The target is a dinitrogenase iron-molybdenum cofactor biosynthesis domain-containing protein from Oceanispirochaeta. Its site is a helical surface beside a loop, with nonpolar side chains set among polar and acidic ones.

Target sequence: MILALCSKGTDLDSELDERFGRCENFLIYDTEEETFLSLKNMAKDEAGGAGLLAVQLIVDQGAGVLIAPEVGPQGMDALIQFGIPVFKQGKSKTANAAIKAWSNHQLPLIEKNKSTGLRRA

Starting sequence of the 86-residue minibinder: MPSKEELKEELEQLIRDFSEFVEEASKILGRNKGFRALRRLARRKIRRARRVARRGSRRGLRRYVRFFRAYIRLMRAVVEAFLRAQ

The two are predicted to dock like this:
Amino acid sequence: MILALCSKGTDLDSELDERFGRCENFLIYDTEEETFLSLKNMAKDEAGGAGLLAVQLIVDQGAGVLIAPEVGPQGMDALIQFGIPVFKQGKSKTANAAIKAWSNHQLPLIEKNKSTGLRRA
Amino acid sequence: MPSKEELKEELEQLIRDFSEFVEEASKILGRNKGFRALRRLARRKIRRARRVARRGSRRGLRRYVRFFRAYIRLMRAVVEAFLRAQ
């Protein structure tokens, strides 16, 4: 399984970032090989489309799961089309902590609003 | 159910259309640093798509065509966002 995480630094002991589209780095973790890489988030500097470009970057890395803070509605729509579930990073301080919490099924799944079009979202 | 040959033809058409889109976008955004990085990703993905077209099983082709359609749609949306920000 390939996990994508939002990080302020470049290693697994780094603090998680509070932003998805404008985070400093993505960490791409392979749970089978137990290896990772860091990817500088080029989306953070774009005037527009940062959330969508961020999705593009993690899709190109083959991510099957995203562990993130809040993701905007366009980003969520795109992730759903690729079948990439999003889990809340919550109180996890570091990438290592979030990976462990995810592997123990402790992170909640972020779900898109299920309300009908006739009711307020 | 599409045959293996129909899926190959569909993927090859998607590759041609996407390649053309990237070239047209380059005429407008060729000096945009973010677009140039995006274009490198696109070209790498096109090379992979060509390998899938040559070597894919019917099931593999069906899965990849679905993926590649979504990939193209996402990249079109990113390029549109770049154009609006100009």
């Amino acid at each position: 399984m390939i996990l994508a995480l939002c990080s302020k630094g470049t290693d697994l002991d780094s603090e998680l970032d509070e932003r998805f589209g404008r985070c400093e780095n993505f960490l791409i973790y392979d749970t089978e090989e137990e290896t990772f890489l860091s990817l500088k988030n080029m989306a953070k500097d774009e005037a527009g489309g940062a959330g969508l470009l961020a999705v593009q970057l993690i899709v190109d890395q083959g991510a099957g799961v995203l562990i993130a803070p809040e993701v905007g509605p366009q980003g969520m729509d795109a992730l759903i089309q690729f079948g990439i579930p999003v889990f809340k990073q919550g109180k996890s301080k570091t990438a290592n902590a979030a990976i462990k919490a995810w592997s123990n099924h402790q992170l909640p799944l972020i779900e898109k609003n299920k309300s009908t079009g006739l009711r307020r979202a | 159910m599409p045959s293996k040959e129909e899926l190959k033809e569909e993927l090859e058409q998607l590759i041609r259309d996407f390649s053309e889109f990237v070239e047209e976008a380059s005429k407008i955004l060729g000096r945009n640093k973010g677009f140039r990085a995006l274009r490198r990703l696109a070209r790498r993905k096109i090379r992979r798509a060509r390998r899938v077209a040559r070597r894919g099983s019917r099931r593999g082709l069906r899965r990849y065509v679905r993926f590649f359609r979504a990939y193209i749609r996402l990249m079109r949306a990113v390029v549109e966002a770049f154009l609006r920000a100009q």

All structures and binding changes described here are computed, and none is measured in the laboratory.

The binder engages through its second and third helices. Its Phe67, Tyr71, Leu74 and Val78 cover a patch formed by target Leu52, Leu53, Val55, Val59 and Phe82, while Tyr71 also hydrogen bonds to target Gln56 and Asp60. Every substitution is made in the binder, on the incumbent, meaning the best design so far.

Leu41Arg with Phe82Ile is predicted to hurt binding greatly. Leu41 rests against target Asp60; arginine keeps that contact, reaches target Leu57 and hydrogen bonds to target Gln56. The shorter Ile82, however, gives up the phenyl ring's hold on target Glu46 and Leu53, and binder Ala37 and Tyr71 also lose packing. These losses may outweigh the new bond.

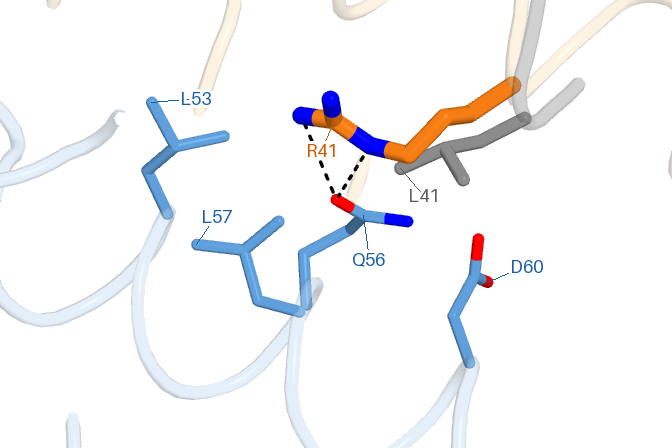
Leu41Arg beside target Leu53, Gln56, Leu57 and Asp60, with the old side chain gray, the new one orange and target residues blue. Here and below, any dashes link polar atoms that lie close in one sampled model; some don't hold up in repeat predictions, and the text doesn't count them.

Arg73Met with Ala81Ser is predicted to leave a poorer binder. Methionine cannot replace the arginine's hydrogen bond to target Gln81, and serine, like alanine, only grazes target Gly48 and Gly49. The salt bridge from binder Lys45 to target Asp60 also disappears, so the cause is uncertain.

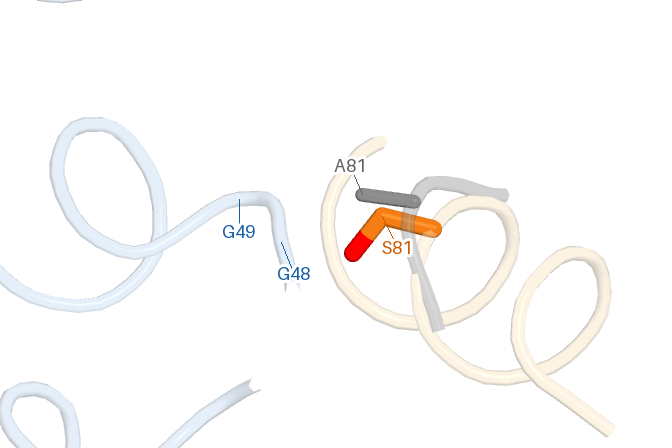
Ala81Ser beside target Gly48 and Gly49.

The variant combining Ala37Phe and Tyr71Ile shows reduced binding in the model. On the second helix, Phe37 adds target Leu57 to the existing Met42 contact. On the third, Ile71 retains only target Phe82, lacking the reach and the hydroxyl that let tyrosine bond to Gln56 and Asp60. That seems the likelier liability.

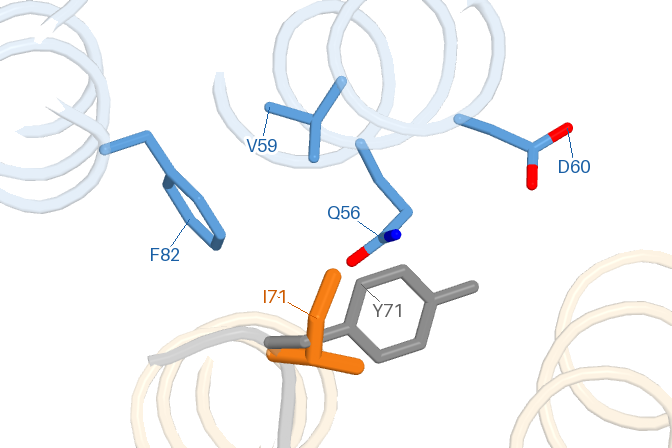
Tyr71Ile with target Gln56, Val59, Asp60 and Phe82.

With Ala37Leu alone, the predicted interaction is reinforced. Leucine meets the same target Met42 as alanine, probably burying more of that flexible, nonpolar side chain. Binder Leu38 gains contact with target Leu53, although binder Met75 loses a backbone hydrogen bond to target Gln56. This variant becomes the incumbent.

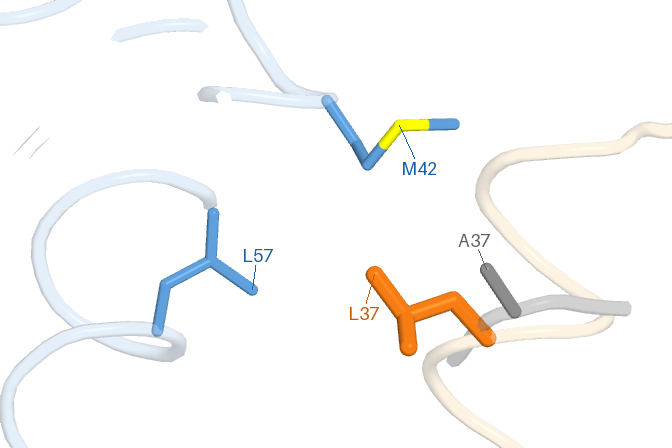
Ala37Leu beside target Met42 and Leu57.

Gly34Ile, Val78Ala and Ala85Phe together are expected to weaken binding severely. Ile34 spreads over target Met42, Ala43, Glu46 and Leu53, where glycine scarcely reached, and Phe85 settles against the target loop at Ala47 and Gly48. But binder Leu37 loses Met42, and Ala78 offers target Leu52 and Leu53 less surface than valine. Added peripheral contact may be poor compensation for thinner central packing.

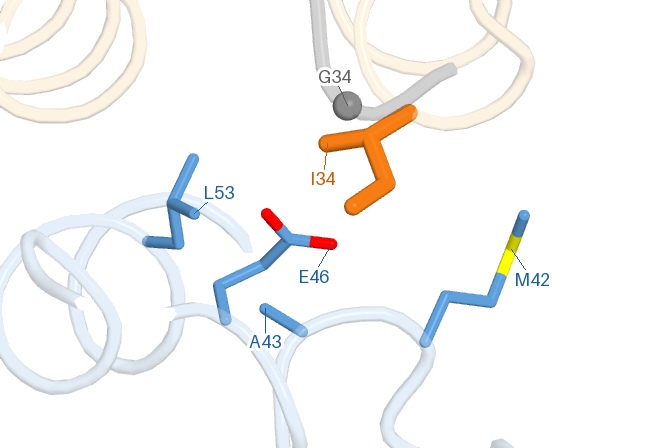
Gly34Ile with target Met42, Ala43, Glu46 and Leu53.

Arg63Glu, Tyr71Phe and Phe82Tyr are predicted to make a far poorer binder, with no reliable placement on the target. In the incumbent, Arg63 has no stable partner and binder Phe82 lies against target Glu46. Removing the Tyr71 hydroxyl forfeits its bond to target Asp60, a plausible but unisolated cause.

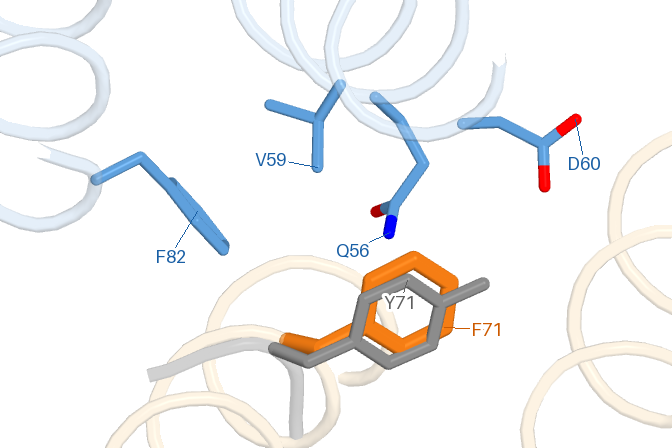
Tyr71Phe with target Gln56, Val59, Asp60 and Phe82.

The Lys33Phe and Leu41Arg variant shows sharply reduced predicted binding. It replaces a second-helix lysine that has no lasting target contact and the leucine beside target Asp60. The resulting complex is too uncertain for contacts to explain the loss.

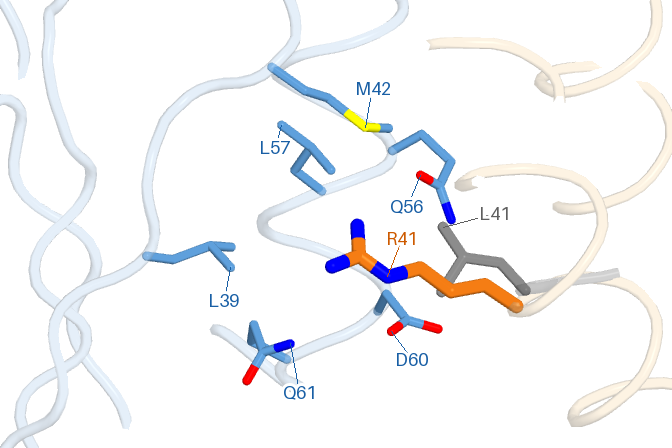
Leu41Arg near target Leu39, Met42, Gln56, Leu57, Asp60 and Gln61.

With Leu41Ile, Arg63Ser and Ala70Ile, the modelled interaction is badly undermined. Branched isoleucines replace the leucine next to target Asp60 and the small alanine against target Phe82. Crowding is conceivable, but no dependable arrangement emerges to show it.

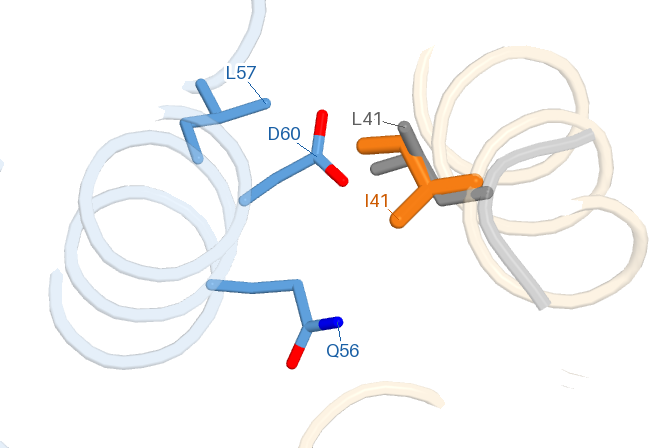
Leu41Ile near target Gln56, Leu57 and Asp60.

Leu41Phe, Phe67Met and Phe82Tyr also seem, in the prediction, to hurt binding greatly. The set puts a ring beside target Asp60, removes the ring covering target Val59 and Phe82, and adds a hydroxyl near target Glu46. The binder's position becomes uncertain, leaving their separate effects unknown.

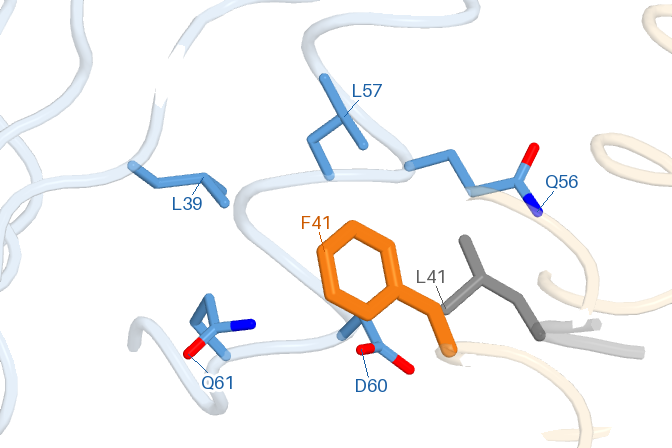
Leu41Phe near target Leu39, Gln56, Leu57, Asp60 and Gln61.

Lys33Phe with Leu38Ala is predicted to give a better binder. Phe33 engages target Met42, which lysine did not, pairing an aromatic ring with a sulfur-containing side chain. Ala38 trades leucine's packing against target Leu53 and Gln56 for a backbone hydrogen bond with Gln56. Binder Leu37 now reaches Leu53, and Leu41 reaches Gln56 and Leu57, suggesting that the second helix sits closer, although Tyr71 loses target Asp60. Both substitutions enter the incumbent.

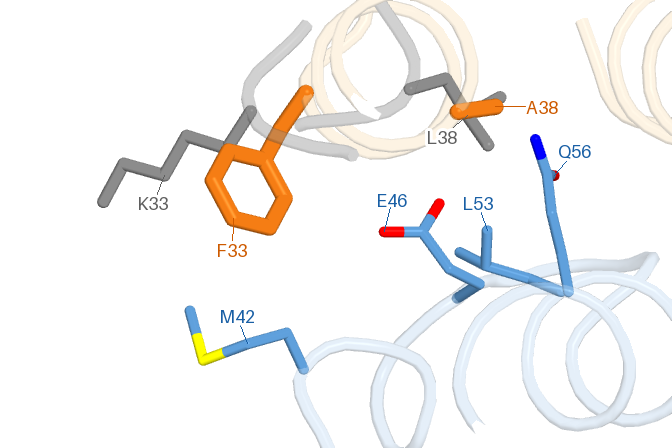
Leu38Ala and Lys33Phe with target Met42, Glu46, Leu53 and Gln56.

The Arg73Gln variant shows essentially unchanged predicted binding and is not kept. Glutamine only brushes target Gln81, to which arginine hydrogen bonds. That bond therefore appears dispensable, perhaps because water can satisfy the same polar groups.

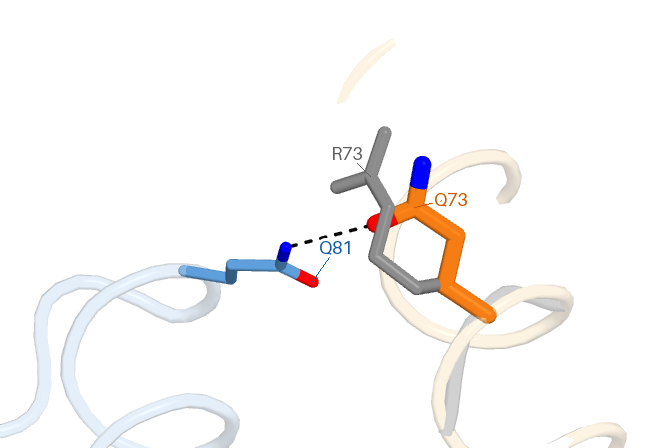
Arg73Gln beside target Gln81.

With Gly34Arg and Phe82Gln, the computed interaction is strongly undermined. Where glycine made only marginal contact, Arg34 forms a salt bridge with target Glu46 and touches Leu53, but Gln82 loses the ring's contact with Glu46. The ion pair may be a poor exchange for aromatic packing, or position 34 may tolerate bulk badly.

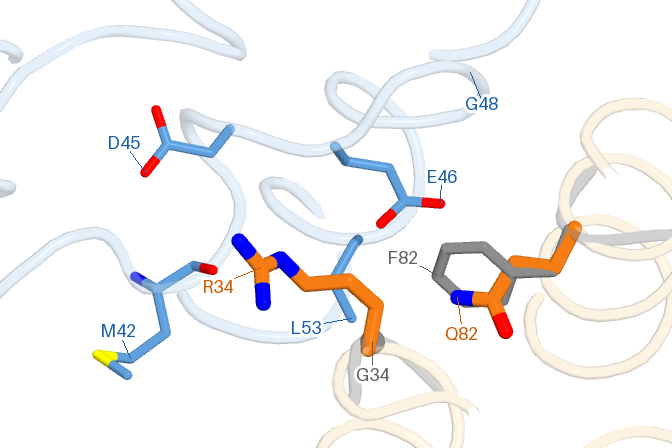
Gly34Arg and Phe82Gln with target Met42, Asp45, Glu46, Gly48 and Leu53.

Ala38Leu, Leu41His and Ala77Ile are expected to hurt binding greatly, and yield no trustworthy complex. They restore bulk beside target Gln56, replace the leucine lying across target Gln56, Leu57 and Asp60, and enlarge the contact residue at target Leu52. Undoing the second helix's close fit is one possible explanation.

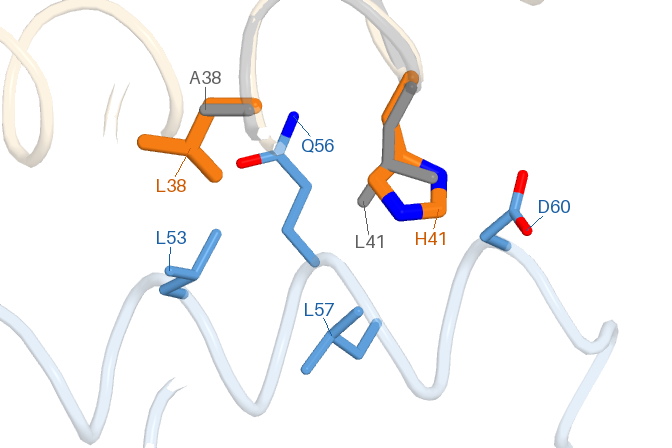
Leu41His and Ala38Leu, laid onto the earlier design's pose, with target Leu53, Gln56, Leu57 and Asp60.

Ala70Asn with Tyr71Leu is predicted to leave a poorer binder. Asn70 keeps alanine's contacts and adds a hydrogen bond to the backbone of target Gln81. Leu71, though, abandons target Gln56 and Val59 and hardly reaches target Phe82, while the binder's Lys45 salt bridge lapses. Again, an aliphatic residue seems unable to stand in for this tyrosine.

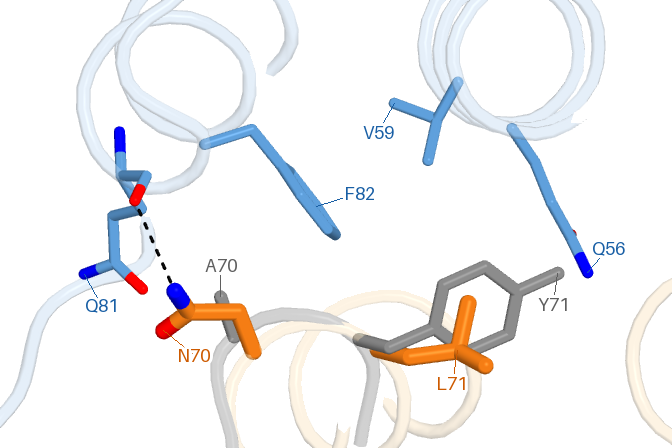
Ala70Asn and Tyr71Leu with target Gln56, Val59, Gln81 and Phe82.

The variant bearing Gly34Trp, Arg44Thr and Leu74Ile shows greatly reduced predicted binding and no credible docking. It puts bulk near target Glu46, removes a salt bridge to target Asp60, and reshapes the central leucine touching target Leu52, Val55, Gln56 and Phe82. Any of these could be responsible.

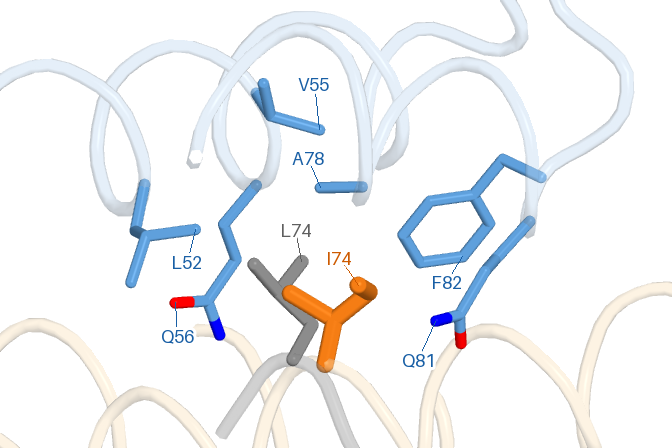
Leu74Ile among target Leu52, Val55, Gln56, Ala78, Gln81 and Phe82.

With Ala70Trp and Arg73Lys, the predicted interaction is undermined. Tryptophan meets the same target Gln81 and Phe82 as alanine, lysine loses Gln81, and binder Leu74 and Ala77 both leave target Leu52. Since the Arg73 bond appears dispensable, the large ring may be propping the third helix away.

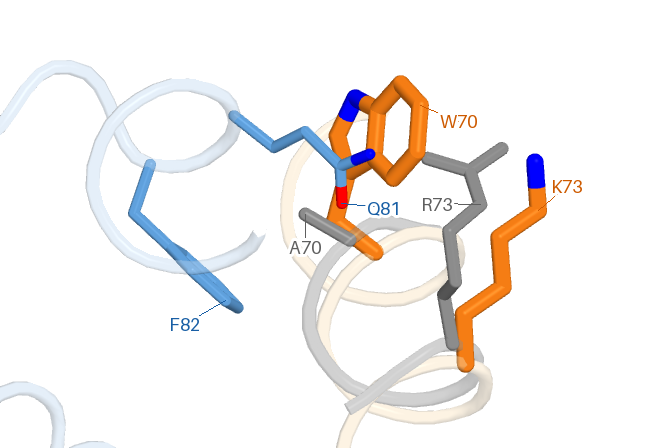
Ala70Trp and Arg73Lys with target Gln81 and Phe82.

Phe67Arg, Phe82Trp and Ala85Val seem to hurt computed binding severely. A charge replaces the ring over target Val59 and Phe82, an unfavorable exchange on a nonpolar patch, and larger residues face the target loop at Glu46 and Ala47. Without a reliable complex, the cause remains open.

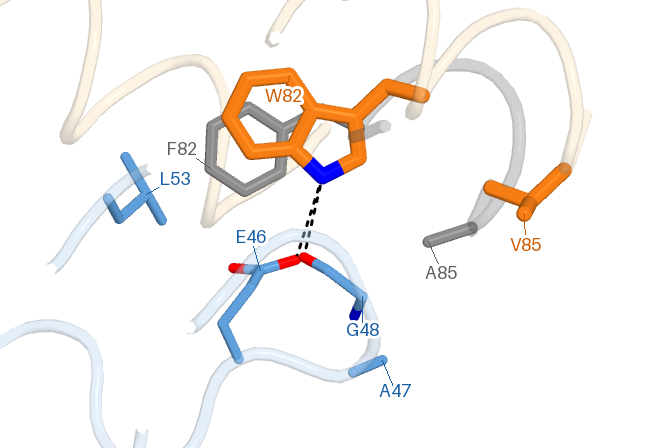
Phe82Trp and Ala85Val with target Glu46, Ala47, Gly48 and Leu53.

Leu41Arg, Ala77Met and Val78Ile are predicted to make a better binder. Arg41 leaves target Asp60 but hydrogen bonds to target Gln56 and the Leu53 backbone. Met77 extends from target Leu52 to Gln74 and Ala78, and Ile78 from Leu52 to Leu53 and Gln56. Binder Tyr71 regains its bond to Asp60, binder Arg44 loses its salt bridge there, and binder Phe82 shifts from Glu46 to Leu53. Fuller nonpolar packing may drive the gain; given its earlier showings, Arg41 may depend on its neighbors or simply be tolerated. All three join the incumbent.

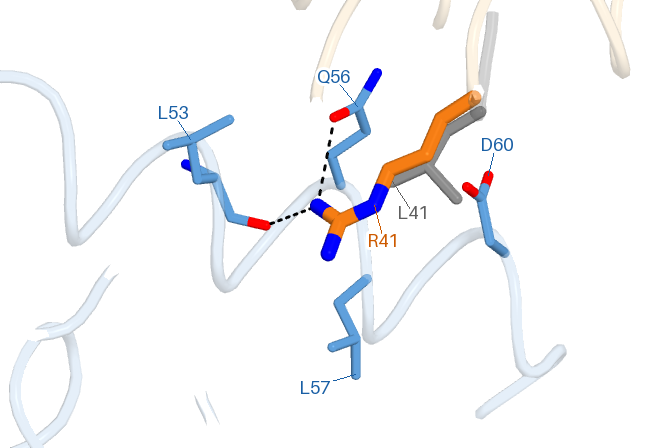
Leu41Arg with target Leu53, Gln56, Leu57 and Asp60.

The Phe82Tyr variant shows about the same predicted binding and is not adopted. The ring stays against target Leu53, and tyrosine adds hydrogen bonds to target Glu46 and the Gly48 backbone. These may merely repay the cost of displacing water.

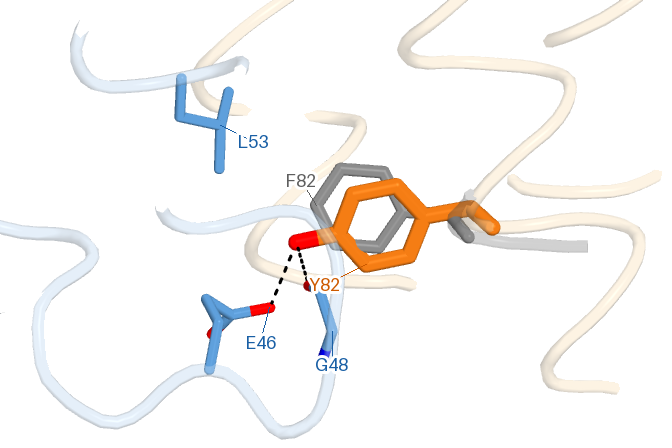
Phe82Tyr with target Glu46, Gly48 and Leu53.

The best design carries Lys33Phe, Ala37Leu, Leu38Ala, Leu41Arg, Ala77Met and Val78Ile. Its interface is modelled with confidence, and it is predicted to bind far better than the starting design.

Final sequence: MPSKEELKEELEQLIRDFSEFVEEASKILGRNFGFRLARRRARRKIRRARRVARRGSRRGLRRYVRFFRAYIRLMRMIVEAFLRAQ

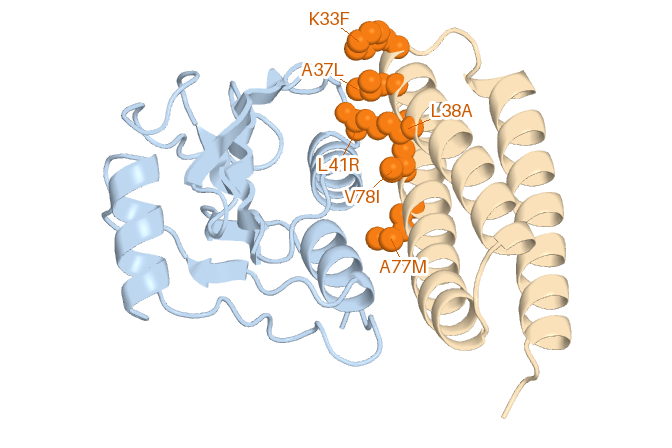
The final complex, with the target pale blue, the binder pale orange and side chains that differ from the start as orange spheres.

For this target, the predictions favor a well-filled nonpolar face on the binder's third helix: Phe67 over target Val59 and Phe82, Leu74 at the center, and Met77 and Ile78 around target Leu52. Binder position 71 appears to need tyrosine, which both packs and bonds to target Gln56 and Asp60. Position 82 suits phenylalanine or tyrosine against target Leu53, while position 73 accepts glutamine as readily as arginine.

On the second helix, they favor Phe33 and Leu37 against target Met42, a small residue at 38 beside target Gln56, and Lys45 paired with target Asp60. Arginine fits position 41 alongside Ala38, Met77 and Ile78, but not in every setting.

They disfavor designs that enlarge binder Gly34 or Ala70, shrink position 78, or remove the rings at 67, 71 or 82, although these changes were only tried in combination with others. Extra hydrogen bonds or salt bridges at the rim bring no predicted gain where the central packing is sacrificed.